# Nanobody design against an MGMT family protein

The starting design is a 124-residue nanobody (VHH) that sits against a largely helical patch of an MGMT family protein, holding it with CDR1 and CDR3.

Target sequence: MVLAERMLEMVRSVPAGRVVSYGDIAAAAGSPSARLAGTVLSALADDSVPWHRVVKADGRFAAHLADTQTALLRAEGVWVEDGRVVPLTRFRHRFDG

Starting design: QVQLQESGGGLVQAGGSLKLSCTASGLRFSAVNVGWFRQIARKKREFVASIDYTGTTTNYLDSVKGRFIISRDDAKNTLYLQMNSLKPEDTAVYYCAAAFADIDEFTEKNIAYWGQGTQVTVSS

Modelled complex:
């Protein structure tokens, strides 16, 4: 399985109401690069990929996504303040290991 | 499924021009660096030209600089290579290539997706 597809599959596994970081996706897919995880989502994610459940390490959203991502996460019961999941620890999903 | 499809190859006389196109599906072009490699018969594939995801940084193989012009149209998910003043030495299979934007170098090992190639033959 190509690394990029593995990253997308990890994102698809995040349940509604939970979030992960780009670094969590990268680590789970076997990559050290959180930035690659972000680039993969930008390049390949379609409507079937819950990209809105992926946040920065501090819980913040990319600025250009913030309004859409806030709406989607709040609809799933995630607490969002000013483009950030607060508190991140309450909503963070752990990949099975 | 990501696909890169080249077109525009063919036979051309030395000194002539040819324009290659590469159209992507399953991939947002705005998130990738794209470029061209070529394979001359019985040699390893070599870099020809690249253009970054913003469209502002271009790089060229020294031997094609000034003759080849790379461009991209992200609205059409299409990469172009205008090849002018063609020489018999430019005869090769030309491959479209894409790399994720976080990659530091546009090198063969860093390419995530390849096209199947299009033949360009330059007769003397």
């Amino acid at each position: 399985m190509v690394l990029a597809e593995r990253m997308l599959e990890m994102v698809r596994s995040v349940p509604a109401g939970r979030v992960v970081s780009y670094g969590d996706i990268a680590a789970a897919a076997g990559s050290p690069s959180a930035r690659l995880a972000g680039t993969v989502l930008s390049a390949l994610a379609d409507d079937s990929v819950p990209w809105h459940r992926v946040v920065k390490a501090d819980g913040r959203f990319a600025a250009h996504l913030a309004d859409t991502q806030t709406a989607l996460l709040r609809a799933e019961g995630v607490w969002v303040e000013d483009g950030r999941v607060v508190p991140l620890t309450r909503f963070r999903h752990r990949f099975d290991g | 499924q990501v696909q890169l499809q080249e077109s525009g190859g063919g036979l051309v006389q030395a000194g002539g021009s040819l324009k290659l196109s590469c159209t992507a599906s399953g991939l947002r072009f705005s998130a990738v660096n794209v470029g061209w490699f070529r394979q001359i018969a019985r040699k390893k594939r070599e870099f020809v030209a690249s253009i970054d995801y913003t469209g502002t940084t271009t790089n060229y193989l020294d031997s094609v600089k000034g003759r080849f012009i790379i461009s991209r149209d992200d609205a059409k998910n299409t990469l172009y290579l205008q090849m002018n003043s063609l020489k018999p030495e430019d005869t090769a299979v030309y491959y479209c290539a894409a790399a994720f934007a976080d990659i530091d170098e546009f090198t063969e090992k860093n390419i995530a997706y390849w096209g199947q190639g299009t033949q360009v033959t330059v007769s003397s």

Residues are numbered sequentially along each chain, not by an antibody scheme. All structures and binding effects here are computed estimates, and none has been measured.

In CDR3, the binder's F100 lies against target A4, L36, T39, V40, A43 and L44, a mostly nonpolar surface, while D102 rests on target R35 and L36. In CDR1, A31 meets target S42 and A43, and R28 hydrogen-bonds to the target backbone around the end of the same helix. Each step mutates the parent sequence, meaning the best design up to that point.

## 1. G26Y

The binder's G26, in CDR1, only grazes target A43 and L44. With G26Y, predicted binding is about on par with the parent sequence, which is kept. The tyrosine makes the same marginal contact, suggesting that this position has room for a ring but little for it to grip.

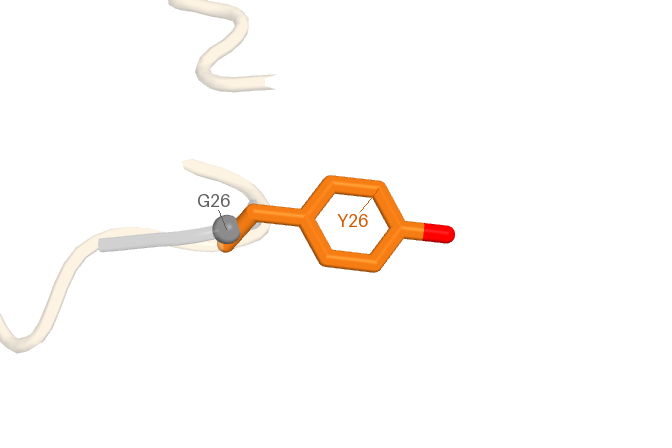
G26Y, with the old side chain in gray and the new one in orange; target residues, blue in these close-ups, are too distant to appear here. In every panel, a dashed line is a polar contact in that particular model; the text follows the consensus of the predictions, so the two can differ.

## 2. A101T

A101, in CDR3, brushes target T39. Carrying A101T, the binder is predicted to interact more strongly, and this variant becomes the parent sequence.

The threonine has no lasting contact with the target, but its surroundings shift. Binder L27 now packs against target A43, F100 loses that contact, and D102 stops packing against target R35 and L36. A branched side chain may alter how the loop sits, though the contacts do not explain the gain.

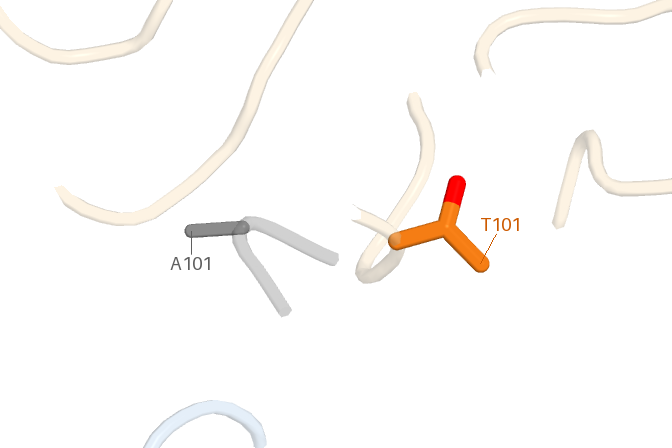
A101T, with the old binder overlaid on the new pose and no target residue near enough to draw.

## 3. D102M

In the parent sequence, D102 of CDR3 forms a salt bridge with target R35. D102M sends predicted binding sharply down and is dropped. The variant has no reliable placement on the target. Methionine both removes the charge and adds length, and this step alone cannot tell which matters.

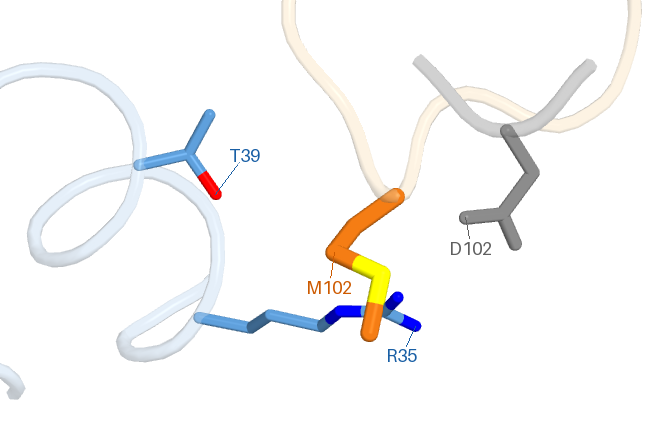
D102M overlaid on the earlier design's pose, with target R35 and T39.

## 4. R28T

R28, in CDR1, hydrogen-bonds to the backbone of target S42 and A45, and meets target A43 through both packing and a backbone-to-backbone bond. With R28T, the binder is likely far looser than the parent sequence, so arginine stays.

No dependable complex emerges. Arginine is well suited to the exposed carbonyls at the end of a helix, and threonine is probably too short to replace it there.

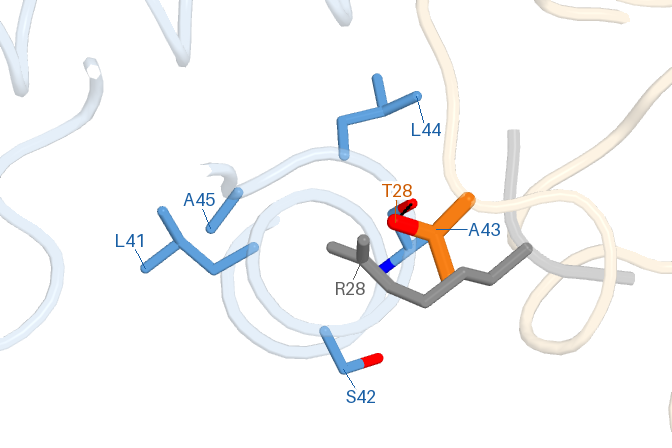
R28T beside target L41, S42, A43, L44 and A45.

## 5. D102A

This step again mutates the aspartate that pairs with target R35. Carrying D102A, the binder roughly matches the parent sequence in predicted strength, and the mutation is not adopted.

Alanine keeps no consistent contact, so the salt bridge appears dispensable. The methionine result in step 3 therefore more likely reflects bulk than lost charge.

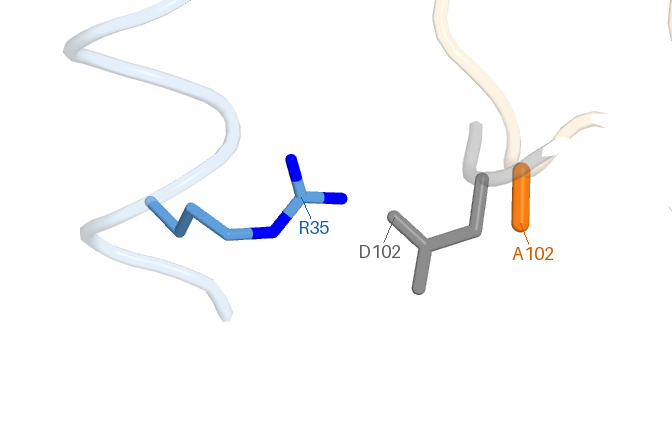
D102A beside target R35.

## 6. A31S

A31, in CDR1, lies against target S42 and A43. A31S leaves predicted binding essentially level, and the parent sequence stands.

Serine keeps the packing and adds hydrogen bonds to target S42, including its backbone. Such bonds may only repay the cost of displacing water, so extra contacts need not improve a design.

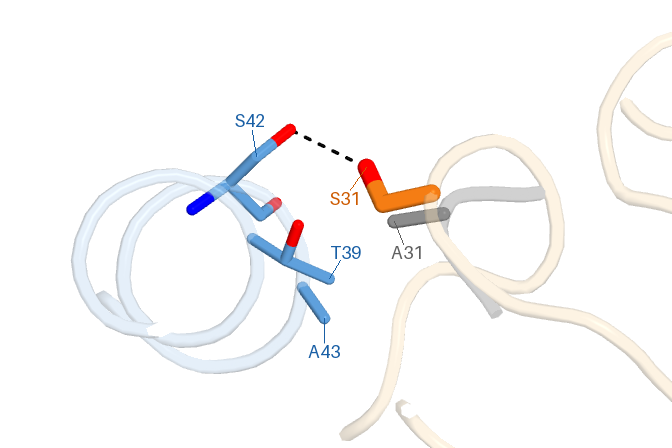
A31S with target T39, S42 and A43.

## 7. Y113D

Y113, at the end of CDR3, lightly touches target V2, A4, E5 and L44. The Y113D binder is expected to be much looser and is set aside.

Its position on the target becomes uncertain, which such faint contacts hardly explain. The ring may support the CDR3 conformation, or an acid may be unwelcome near target E5.

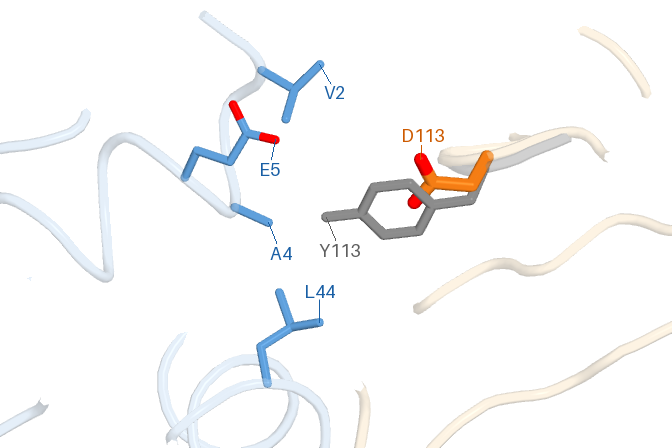
Y113D overlaid on the earlier design's pose, with target V2, A4, E5 and L44.

## 8. L27I + A31R + Y53H + D102A

In CDR1, L27 packs against target A43 and L44, and A31 against target S42 and A43. Y53, in CDR2, has no regular target contact, and D102 pairs with target R35. Carrying all four mutations, the binder forms a stronger predicted interaction and becomes the parent sequence.

I27 and R31 keep their predecessors' packing, R31 adds a hydrogen bond to target S42, and H53 stays clear of the target. A102 now fits against target R35, L36 and T39. The backbones of T101 and A102 both hydrogen-bond to target R35, and F100 regains target A43.

CDR3 seems to settle closer to the helix. No single mutation can take the credit, however, and D102A alone made little difference.

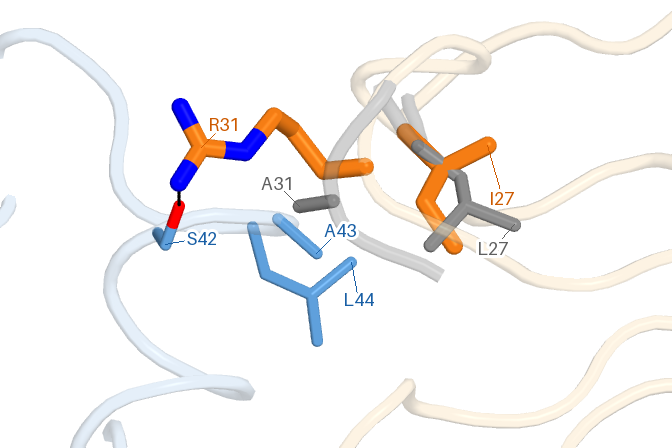
A31R + L27I with target S42, A43 and L44.

## 9. R28Y + R31D + F100R + Y113T

R28 and R31 hold the target around S42 and A43, F100 covers the nonpolar patch, and Y113 skims target A4, E5 and L44. Predicted binding falls steeply with these four mutations, and none is retained.

The complex is no longer well defined. Placing a charge on the nonpolar patch and removing the arginine at the helix end are both plausible causes, but cannot be separated.

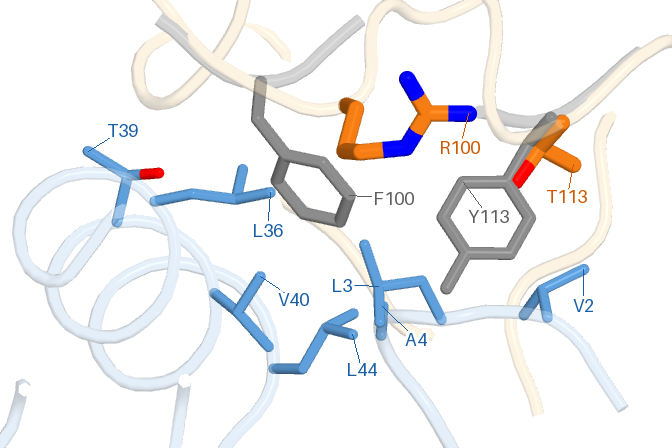
F100R + Y113T overlaid on the earlier design's pose, with target residues including A4, L36, T39, V40 and L44.

## 10. V32I + T101S + A102H + Y113F

V32, in CDR1, and Y113 make only glancing contacts. T101 and A102 bond to target R35 through their backbones, and A102 also packs against target R35, L36 and T39. The variant is likely far looser than the parent sequence and is discarded.

It finds no convincing binding position. Three mutations are conservative, so crowding by histidine at 102 is a natural suspect, although the others are not cleared.

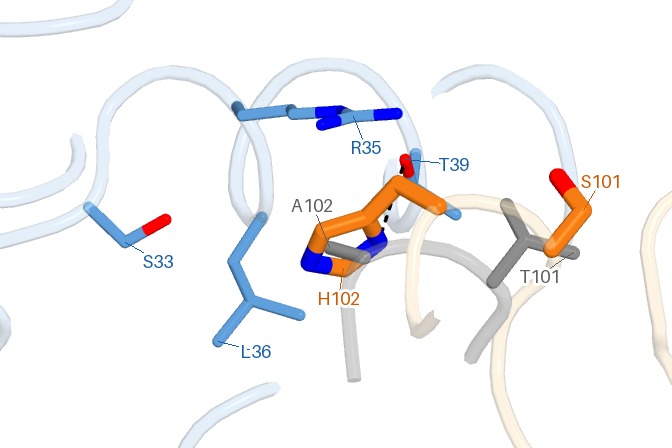
A102H + T101S with target S33, R35, L36 and T39.

## 11. I103F

I103, in CDR3, makes only fleeting contact with target R35. Carrying I103F, the binder is predicted to hold the target more strongly, and the mutation enters the parent sequence.

The phenylalanine packs against target L36, which binder F100 and A102 also touch. Its longer, flat side chain probably covers nonpolar surface that isoleucine did not reach.

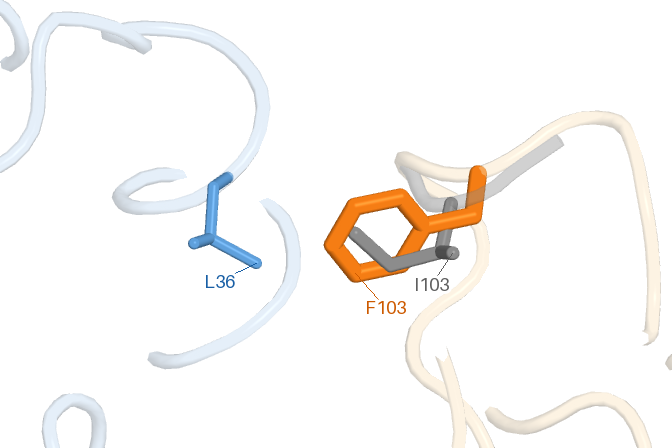
I103F beside target L36.

## 12. F100Y

F100 rests on target A4, L36, T39, V40, A43 and L44. F100Y lowers predicted binding drastically, so phenylalanine remains.

One added hydroxyl is enough to leave the binding geometry unresolved. The site probably lacks either room for that group or a hydrogen-bond partner to offset its burial.

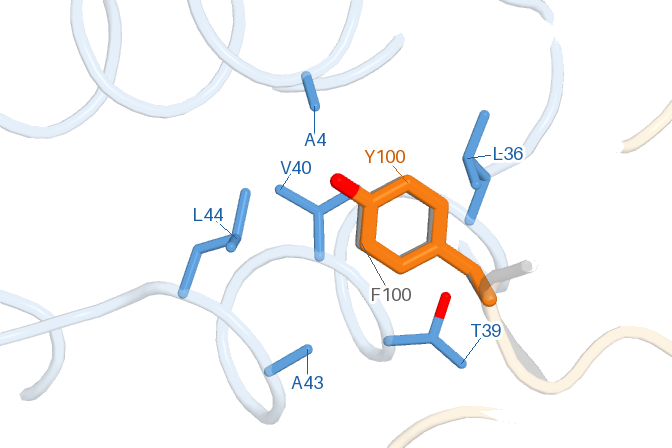
F100Y overlaid on the earlier design's pose, with target A4, L36, T39, V40, A43 and L44.

## 13. A102G

A102 sits against target R35, L36 and T39. The A102G binder is predicted to be far looser, and the parent sequence is unchanged.

Glycine retains only a faint contact with target R35, and binder T101 loses its backbone bond to that residue. The methyl group likely fills a small space and steadies the loop. Together with step 3, this suggests that position 102 needs a side chain, but a compact one.

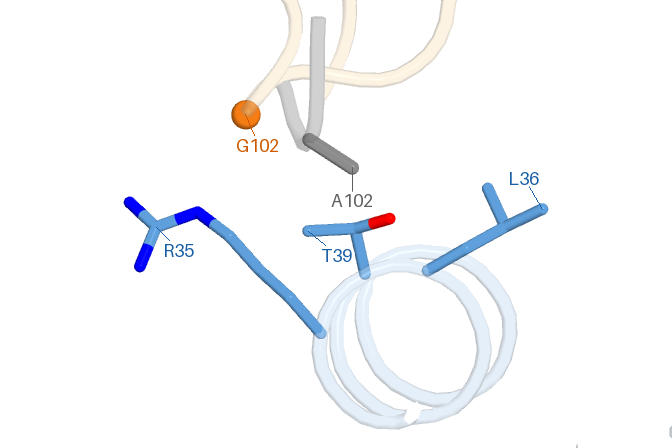
A102G with target R35, L36 and T39.

## 14. I27W

I27, in CDR1, packs against target A43 and L44. Carrying I27W, the binder has a much weaker predicted interaction and is not taken forward. It cannot be placed with confidence. Leucine and isoleucine both fit here, so the indole is probably too large.

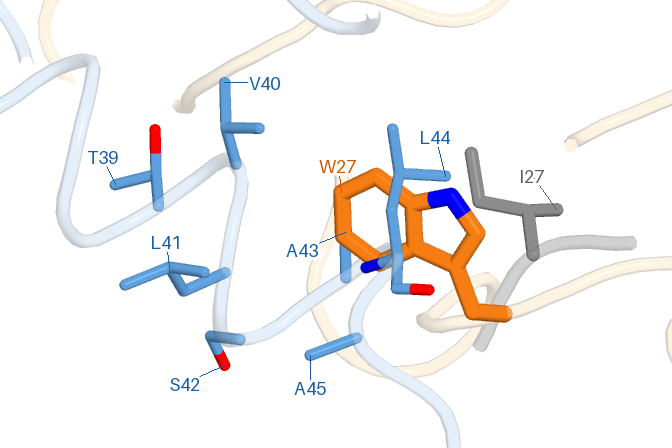
I27W overlaid on the earlier design's pose, with target residues T39 through A45.

## 15. I27V + F100L + F103Q + D104K

I27, F100 and F103 supply nonpolar contacts from target L36 to L44, while D104, in CDR3, just reaches target R35. Predicted binding drops heavily, and the parent sequence is kept.

No clear binding mode remains. The mutations reduce nonpolar contact at three positions and put a positive charge near target R35, and any of these could contribute.

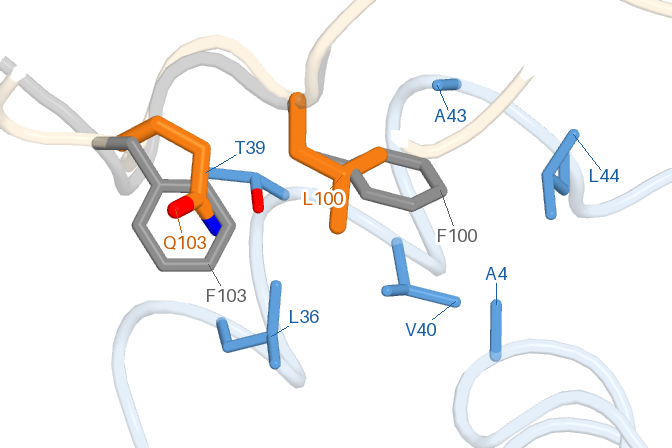
F100L + F103Q overlaid on the earlier design's pose, with target A4, L36, T39, V40, A43 and L44.

## 16. I27L + R28Y + F100Y + A102I

I27 and R28 meet the helix end around target A43, F100 covers the nonpolar patch, and A102 lies against target R35, L36 and T39. This binder is likely much looser than the parent sequence and is dropped.

Its placement is unreliable. F100Y had that effect alone and may be sufficient here, so little can be learned about the other three mutations.

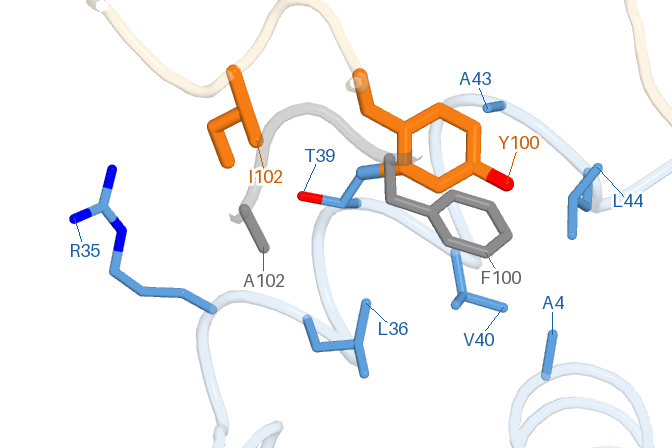
F100Y + A102I with target A4, R35, L36, T39, V40, A43 and L44.

## 17. I27Y

The isoleucine at 27 contacts target A43 and L44. Carrying I27Y, the binder is expected to interact far more weakly, so isoleucine stays. As with tryptophan, no trustworthy complex forms, supporting the inference that this space suits an aliphatic side chain better than a large ring.

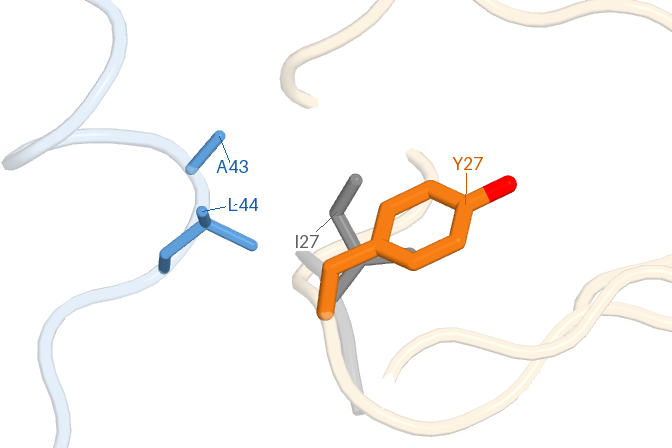
I27Y beside target A43 and L44.

## 18. R28E + R31K + D104G + Y113A

R28 bonds to the target backbone at the helix end, and R31 packs against target S42 and A43. D104 is at the fringe of target R35, and Y113 at that of target A4 and L44. Predicted binding declines sharply, and the mutations are not kept.

The binder again lacks a settled position. Glutamate cannot donate arginine's hydrogen bonds and may be repelled by target D46, but the loss of the Y113 ring could also matter.

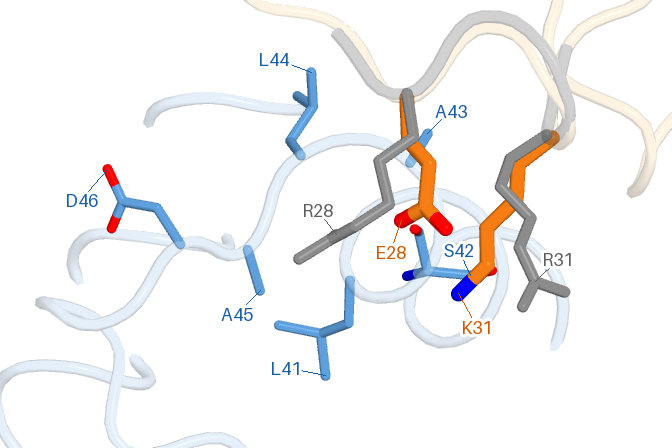
R28E + R31K overlaid on the earlier design's pose, with target residues L41 through D46.

## The resulting design

The best design comes from step 11 and carries L27I + A31R + Y53H + A101T + D102A + I103F. Its predicted binding is far better than that of the starting design, and its interface is modelled with confidence.

Final design: QVQLQESGGGLVQAGGSLKLSCTASGIRFSRVNVGWFRQIARKKREFVASIDHTGTTTNYLDSVKGRFIISRDDAKNTLYLQMNSLKPEDTAVYYCAAAFTAFDEFTEKNIAYWGQGTQVTVSS

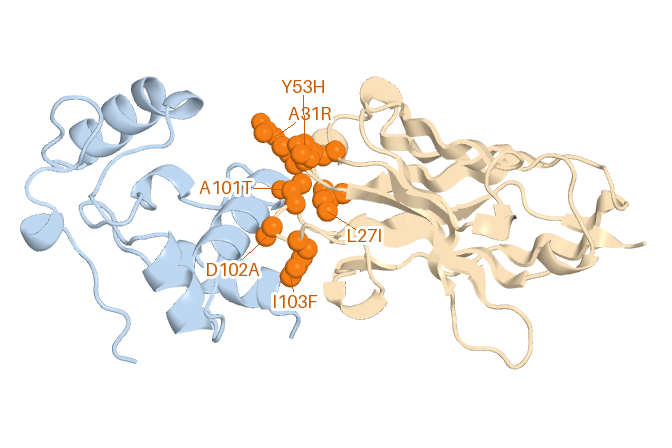
The final complex, with the target in pale blue, the binder in pale orange and side chains that differ from the start as orange spheres.

## What this target wants

The predictions favor a binder that covers the helix from target R35 to L44 with closely fitted side chains. Phenylalanine at binder position 100 is central, spanning target A4, L36, T39, V40, A43 and L44, and a second phenylalanine at 103 extends the coverage of target L36. Between them, threonine at 101 and alanine at 102 suit a loop lying close enough to bond to target R35 through its backbone. A salt bridge to that arginine appears unnecessary.

In CDR1, the predictions favor arginine at 28 for the target backbone at S42 and A45, and isoleucine or leucine at 27 against target A43 and L44. Position 31 is more permissive, accommodating alanine, serine or arginine. Tyrosine at 113 is worth keeping despite its light contacts, since every variant that replaces it fares poorly, although only aspartate is tested alone.

The predictions argue against a hydroxyl on the ring at 100, large aromatics at 27, threonine in place of the arginine at 28, and either glycine or a long side chain such as methionine at 102.